# Mutating a minibinder against a Paraburkholderia phasin

The target is a phasin family protein, or possibly one domain of it, from an unclassified Paraburkholderia. Its site is a largely hydrophobic helical surface with an adjoining loop.

Target sequence: MSLDTIHESDSATGAAFACAVELIAAFEKTTALNLQALAAWLRGQHTVMDAMLSASSLAEVIELESLHRQATTRKVYAYWRRVEEIAVETCIGLLVPIPEAFGTIPGIVGGGD

Starting 84-residue minibinder: SSIFERAEVFRIKSGRGLFELARALARGDREGVRLFKSAMRVYLRDLAEFSRAVEAGDRRRARRAARRQERFLRRFERRIRRRN

Folding the sequences together gives this model.
């Protein structure tokens, strides 16, 4: 096994490790987001059901359900906005250059015209 | 069953409970309104415990709250059947 082979294996291993770190971070952020969203949904459900205990007419029940739907819709938008943010953060993290792992990037070596 | 599956059961039961309350209100069934509101109070206790367990990451406690709610619903369904 040559020194060049060991050096390339270490560099590829370093890049793979960096990608794994980014994906693990994305998984952790997503898991935390999902638990937070679940907790918020459960609190909202409790709030609307508790308000229903005071309802004395069908009209009151319908109004409370409408308000609950509006609040839920806003939470759904906020959830997907956060999902998008996590995705962007992950993409940026995966695209961070690894110049020291592969030497310098002195410039783009293009095919001359 | 995951916590999300158990939360879905709470969602389904909430929707059915609200439908029956709305139905009782529309019919002027005062006994029905009182009965379903009484059931909602017990349900809310179990929902609050389930929610606290989810926030704490305590799956055992969440499972216990879900099982209590299931036992209550079976008893409540028998009570409703007797009235009809």
């Amino acid at each position: 096994m040559s020194l060049d082979t060991i050096h390339e294996s270490d560099s590829a291993t370093g890049a793979a490790f960096a990608c794994a770190v980014e994906l693990i971070a994305a998984f952790e952020k997503t898991t935390a987001l999902n638990l937070q969203a679940l907790a918020a949904w459960l609190r909202g459900q409790h709030t609307v059901m508790d308000a229903m205990l005071s309802a004395s007419s069908l009209a009151e029940v319908i109004e409370l359900e409408s308000l609950h739907r509006q609040a839920t819709t806003r939470k759904v938008y906020a959830y997907w906005r956060r999902v998008e943010e996590i995705a962007v953060e992950t993409c940026i993290g995966l695209l961070v250059p690894i110049p020291e792992a592969f030497g310098t990037i002195p410039g783009i070596v293009g095919g001359g015209d | 069953s995951s916590i999300f599956e158990r939360a879905e059961v709470f969602r389904i039961k909430s929707g059915r409970g609200l439908f029956e309350l709305a139905r009782a209100l529309a019919r002027g069934d005062r006994e029905g309104v009182r009965l379903f509101k009484s059931a909602m109070r017990v349900y809310l206790r179990d929902l609050a415990e389930f929610s606290r367990a989810v926030e704490a990451g305590d799956r055992r406690r969440a499972r216990r709250a879900a099982r209590r709610q299931e036992r209550f619903l079976r008893r409540f369904e028998r009570r409703i059947r007797r009235r009809n």

All structures and binding effects here are computed predictions, not laboratory measurements. Each mutant is made from the best design so far, and its mutations are kept only where stated. Residues belong to the binder unless marked as the target's.

## L25N, L44E, L47H and F50L

Problem: What happens when three leucines turn polar and F50 shrinks?

Solution: Predicted binding is about the same. The binder changes pose: N25 leaves the target loop for target I24 and E28, E44 has no lasting partner, and H47 and L50 meet target M49. The tie therefore says little about the original interface.

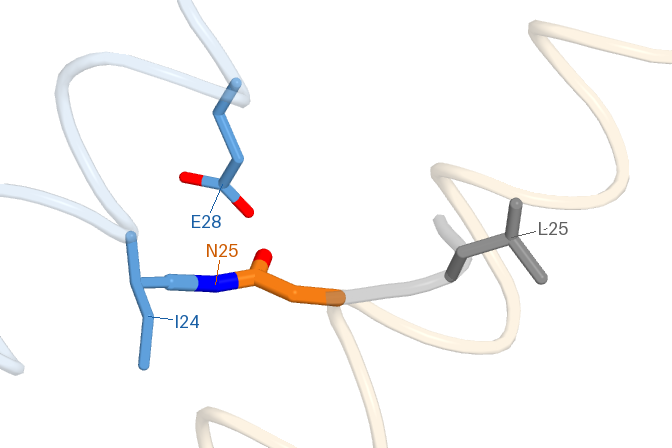
L25N near target I24 and E28, with the old binder laid onto the new pose (old side chain gray, new orange, target residues blue). Only one of the repeated predictions is pictured each time, with dashes for its possible hydrogen bonds; the description keeps to bonds found in a majority of the models.

## I3M, R11W, A26M and K37L

Problem: How do two new methionines and two fewer positive charges affect binding?

Solution: The mutant is predicted to bind about as tightly, in a different pose. R11 had rested on target W41 and K37 had hydrogen-bonded to the backbone of target L53 and A55; none of the replacements makes steady contact.

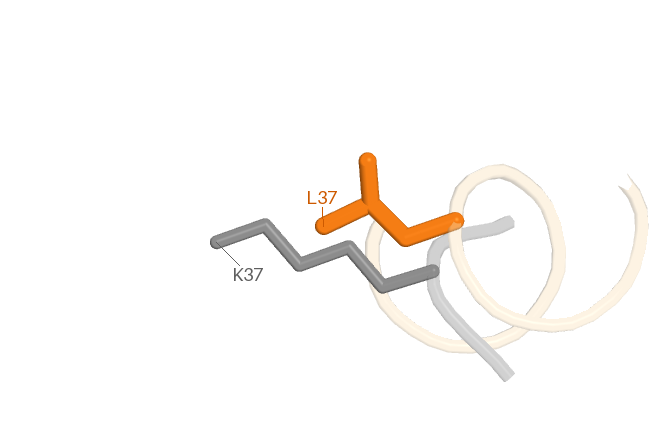
K37L, with the old binder laid onto the new pose and no target residue close enough to draw.

## L21N, K37R, Y43D and F50R

Problem: What if three hydrophobic residues become polar or charged, alongside K37R?

Solution: It is predicted to bind more weakly, and no reliable pose emerges. Y43 and F50 had covered target M49 and L42, where burying charges is probably costly, though no single mutation can be blamed.

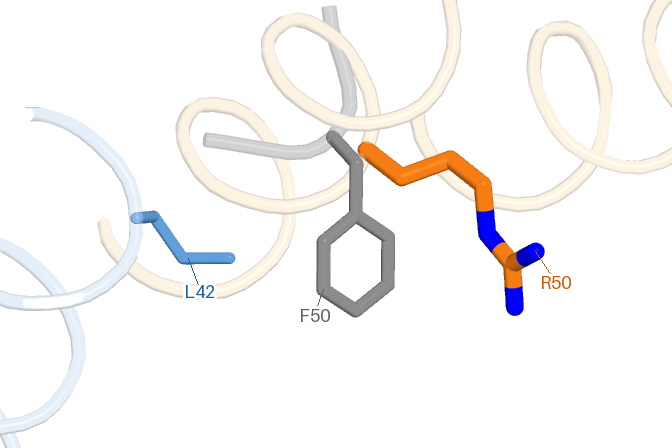
F50R beside target L42, laid onto the earlier pose.

## F4Y and F50L

Problem: Do conservative changes to two phenylalanines matter?

Solution: Weaker binding is predicted, with the binder's placement uncertain. F4 had touched target N34 and L38, and F50 target L42. The added hydroxyl, the lost ring or both may disturb that packing.

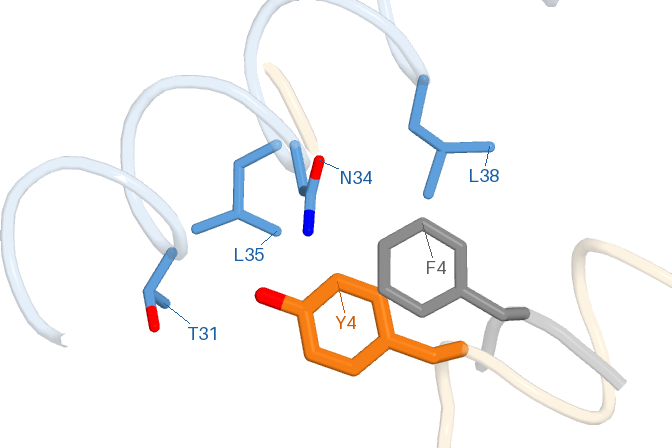
F4Y with target T31, N34, L35 and L38.

## A7D, R11K, A48V and S51V

Problem: What comes of aspartate and lysine in helix 1, plus two valines in helix 2?

Solution: This mutant is predicted to bind more weakly and lacks a clear pose. A7 had grazed target L38 and W41, unpromising neighbours for an acid, while branched valines may crowd target H46 and L42.

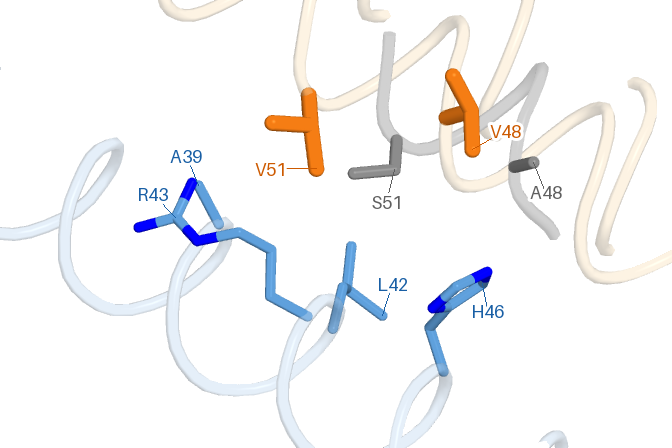
S51V and A48V with target A39, L42, R43 and H46.

## F4L, L25R, L44R and L47I

Problem: How does the binder respond when two leucines become arginines, with F4L and L47I?

Solution: It is expected to bind more weakly, with no dependable pose. L25 and L44 had lain against target L58 and M49, among others, and charged tips plausibly suit those greasy partners poorly.

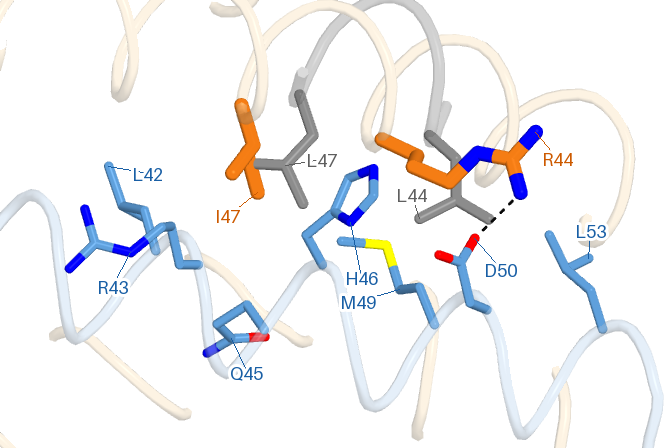
L44R and L47I with target Q45, H46, M49, D50 and L53.

## R41A and V54M

Problem: What if helix 2 has R41 trimmed and V54 lengthened?

Solution: The prediction is weaker binding and an unresolved pose. Alanine may not reach target L53 as R41 does, and methionine may overfill valine's place against target L38 and L42.

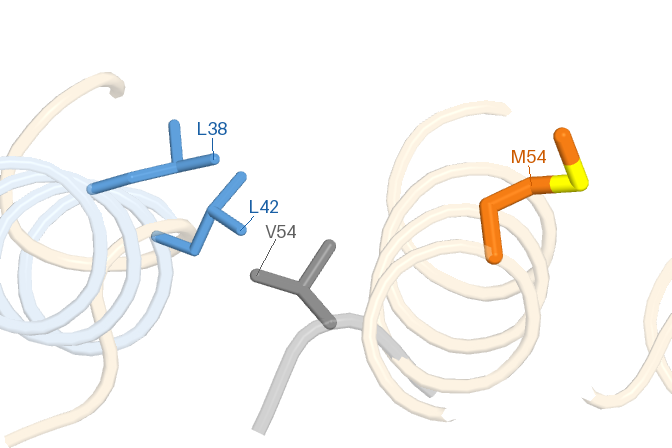
V54M beside target L38 and L42, laid onto the earlier pose.

## L44V

Problem: What does shortening L44 to valine do in helix 2?

Solution: The mutant is predicted to bind far more tightly and becomes the best design so far. Leucine had touched target H46, M49, D50 and L53; valine keeps only the methionine. Y43 gains a hydrogen bond to target Q45, while M40 and E55 lose some packing. The helix may settle differently, but these contacts do not explain so large a gain.

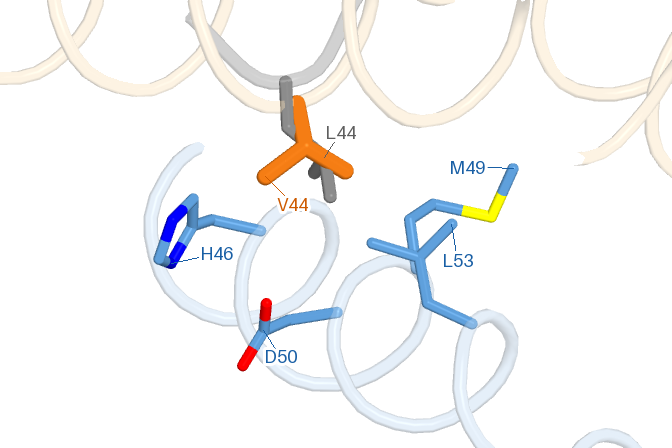
L44V with target H46, M49, D50 and L53.

## R41I

Problem: How does isoleucine compare with arginine at position 41?

Solution: Predicted binding is far weaker, without a trustworthy pose. R41 had leaned on target L53, and a short, branched side chain may lack the necessary reach or charge.

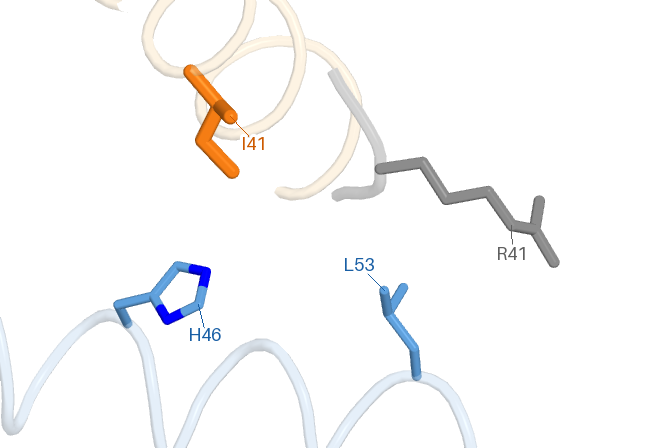
R41I near target H46 and L53, laid onto the earlier pose.

## V44M

Problem: What happens when V44 grows into methionine?

Solution: The binder is predicted to bind far more weakly, and its position becomes unclear. Valine had sat against target M49; a longer, more flexible chain may fit there poorly.

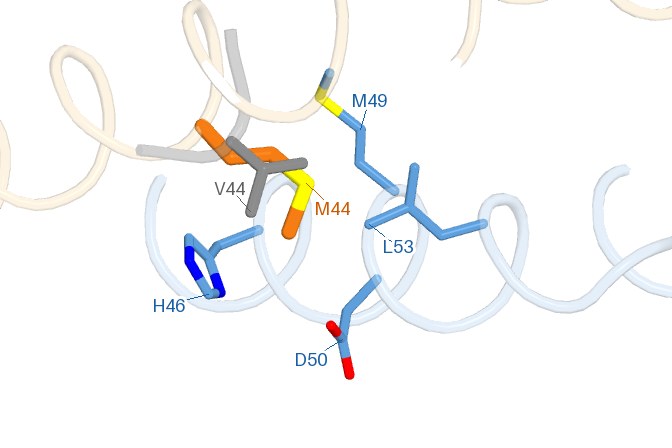
V44M with target H46, M49, D50 and L53.

## R41F

Problem: What does an aromatic ring do at position 41?

Solution: Much weaker binding is predicted, with no settled pose. Although R41 contacts the nonpolar target L53, both hydrophobic replacements tested alone lose badly, suggesting that its charge or flexibility matters.

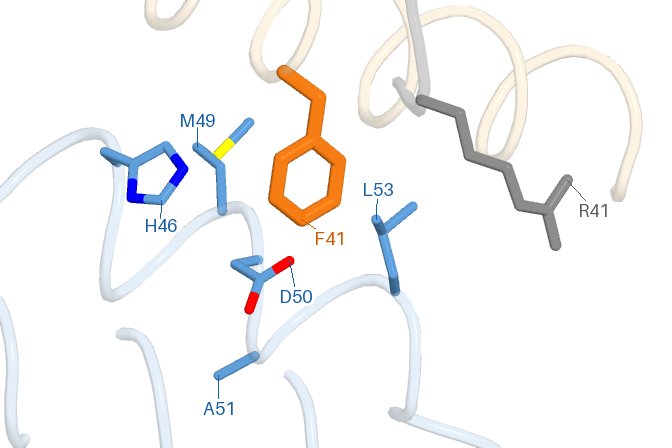
R41F near target H46, D50 and L53, laid onto the earlier pose.

## A7V, L25P, F50I and E55Q

Problem: What follows from a proline, two branched residues and a neutralised glutamate?

Solution: The mutant is predicted to bind far more weakly, in another pose. P25 loses leucine's hold on target S56, S57 and L58, Q55 loses the salt bridge to target R43, and position 50 shifts from target L42 to M49. Proline may also distort helix 1.

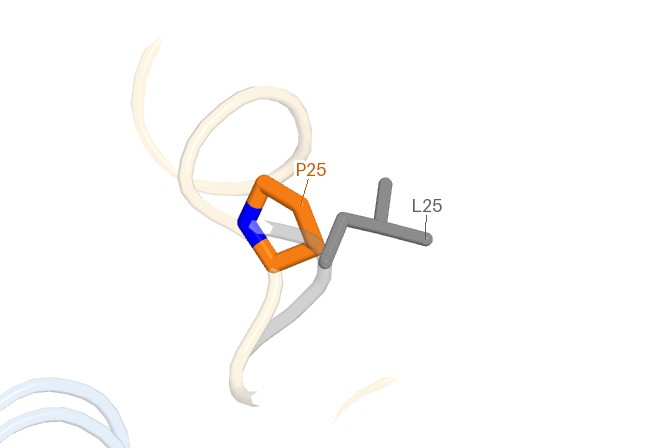
L25P, with the old binder laid onto the new pose and no target residue close enough to draw.

## L18N

Problem: How does a small amide fare in place of L18 in helix 1?

Solution: Binding is predicted to be far weaker. N18 hydrogen-bonds to target E65 but gives up packing against target M52 and V61, and Y43 loses its bond to target Q45. The new bond apparently cannot repay those losses.

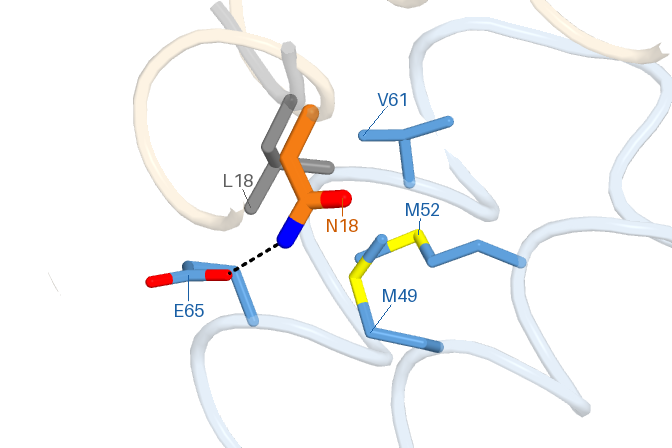
L18N with target M49, M52, V61 and E65.

## K13A and L18R

Problem: What if L18 becomes arginine while K13 becomes alanine?

Solution: This mutant is predicted to bind more tightly, and both mutations are kept. R18 lies along target V48, M49 and M52 and forms a salt bridge with target E65. Unlike asparagine, it offers both a long nonpolar stem and a charged tip. L21 and L25 also gain contact with target V61. Position 13 has no steady partner before or after, so R18 is the likelier cause, though it is not tested alone.

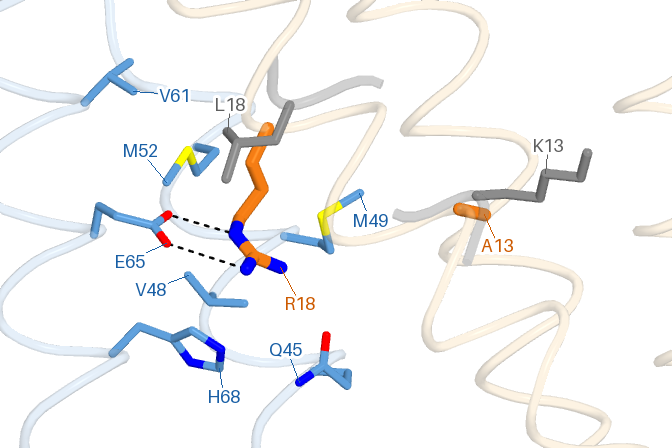
L18R and K13A with target V48, M49, M52, V61 and E65.

## A26L, F36V, V44L and L73F

Problem: What do hydrophobic swaps across all three helices do, including a return to L44?

Solution: Tighter binding is predicted, making this the best design so far. L26 packs against target L58, which alanine had only brushed, and L44 adds target D50 and L53 to valine's contacts. Positions 36 and 73 stay off the interface, and E55 loses its salt bridge to target R43. The added packing may help, but the combination does not show that leucine now beats valine.

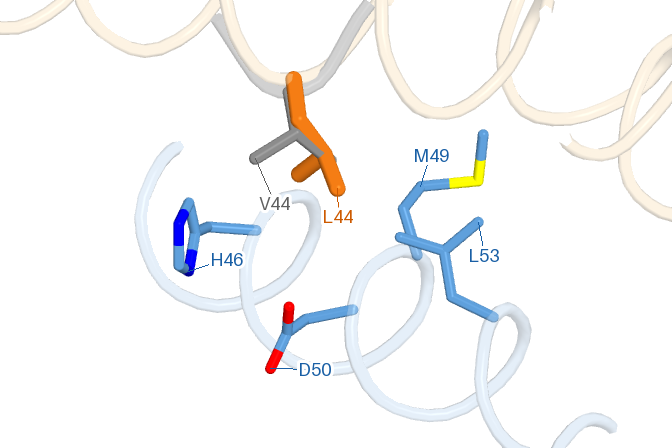
V44L with target H46, M49, D50 and L53.

## R11F

Problem: What changes when phenylalanine replaces R11 in helix 1?

Solution: Predicted binding is essentially unchanged, so R11 stays. The ring keeps target W41 and adds target L42 and Q45, but F10 leaves target W41 and V54 leaves target L38. Gains and losses may cancel.

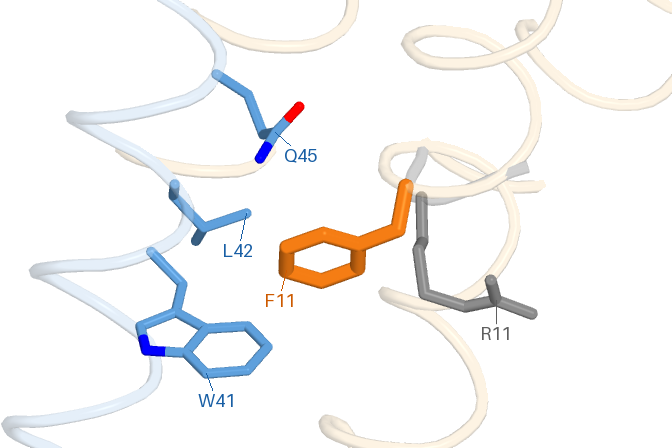
R11F with target W41, L42 and Q45.

## S14D

Problem: How does aspartate compare with serine at position 14?

Solution: The mutant is predicted to bind more weakly. Serine's hydrogen bond to target Q45 gives way to simple packing against target Q45 and M49, probably leaving a charge partly buried without a partner.

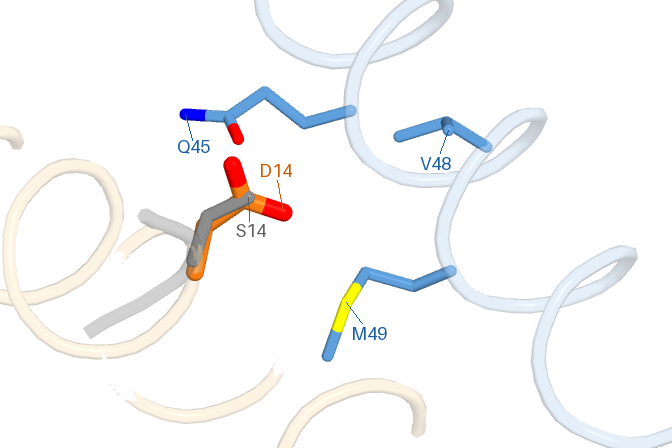
S14D with target Q45, V48 and M49.

## R18S, A22V, L25M and L44I

Problem: What if R18 shrinks to serine amid three hydrophobic swaps?

Solution: Weaker binding is expected. V22 reaches target L58 and M25 keeps leucine's partners, but I44 loses target H46, and S18 forfeits the salt bridge to target E65 and nearly all of arginine's packing. That last loss plausibly weighs most.

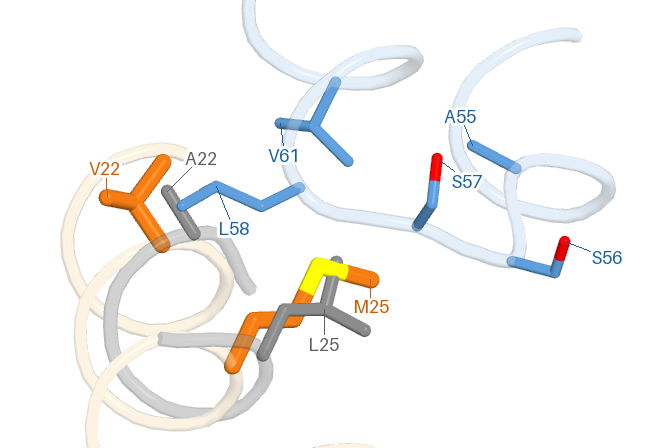
L25M and A22V with target S57, L58 and V61.

## S14N and L25K

Problem: What do asparagine at 14 and lysine at 25 do together?

Solution: The binder is predicted to bind more weakly. N14 still hydrogen-bonds to target Q45, through that residue's backbone. K25 loses target S57 and brings a charge near the nonpolar target L58 and V61. Either mutation could be responsible.

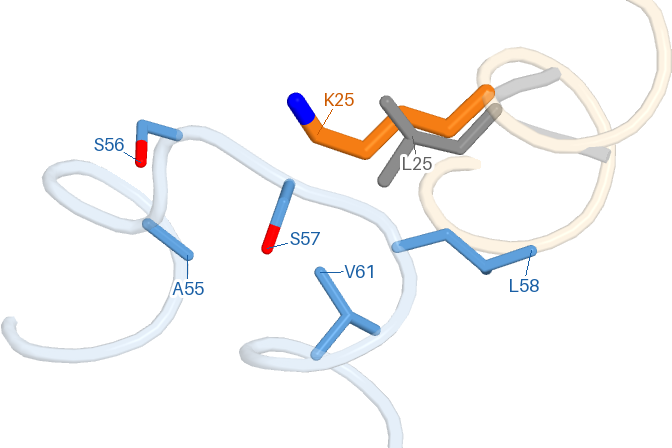
L25K with target S57, L58 and V61.

## What this target wants

The best design overall carries K13A, L18R, A26L, F36V and L73F, with position 44 back at leucine. It is predicted to bind far more tightly than the start.

Final sequence: SSIFERAEVFRIASGRGRFELARALLRGDREGVRLVKSAMRVYLRDLAEFSRAVEAGDRRRARRAARRQERFFRRFERRIRRRN

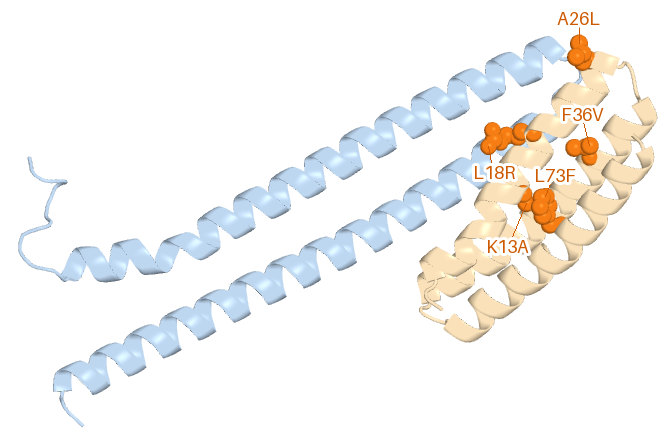
The final complex, with the target pale blue, the binder pale orange and side chains that differ from the start as orange spheres.

The predictions favor a mostly hydrophobic face on two helices. F4, F10, F50 and V54 cover the patch around target L38, W41 and L42. M40, Y43 and L44 surround target M49, while L21, L25 and L26 cover target M52, L58 and V61. At position 44, valine and leucine each appear in improved designs, whereas methionine fares badly.

The favored polar residues have specific partners: a small serine at 14 for target Q45, lysine at 37 for the backbone of target L53 and A55, arginine at 41 against target L53, and arginine at 18, which packs while reaching target E65.

The predictions argue against short polar residues at 18, aspartate at 14 and hydrophobic replacements at 41. Less certainly, since these come only in combinations, they also discourage proline or positive charge at 25 and charges in place of Y43 and F50.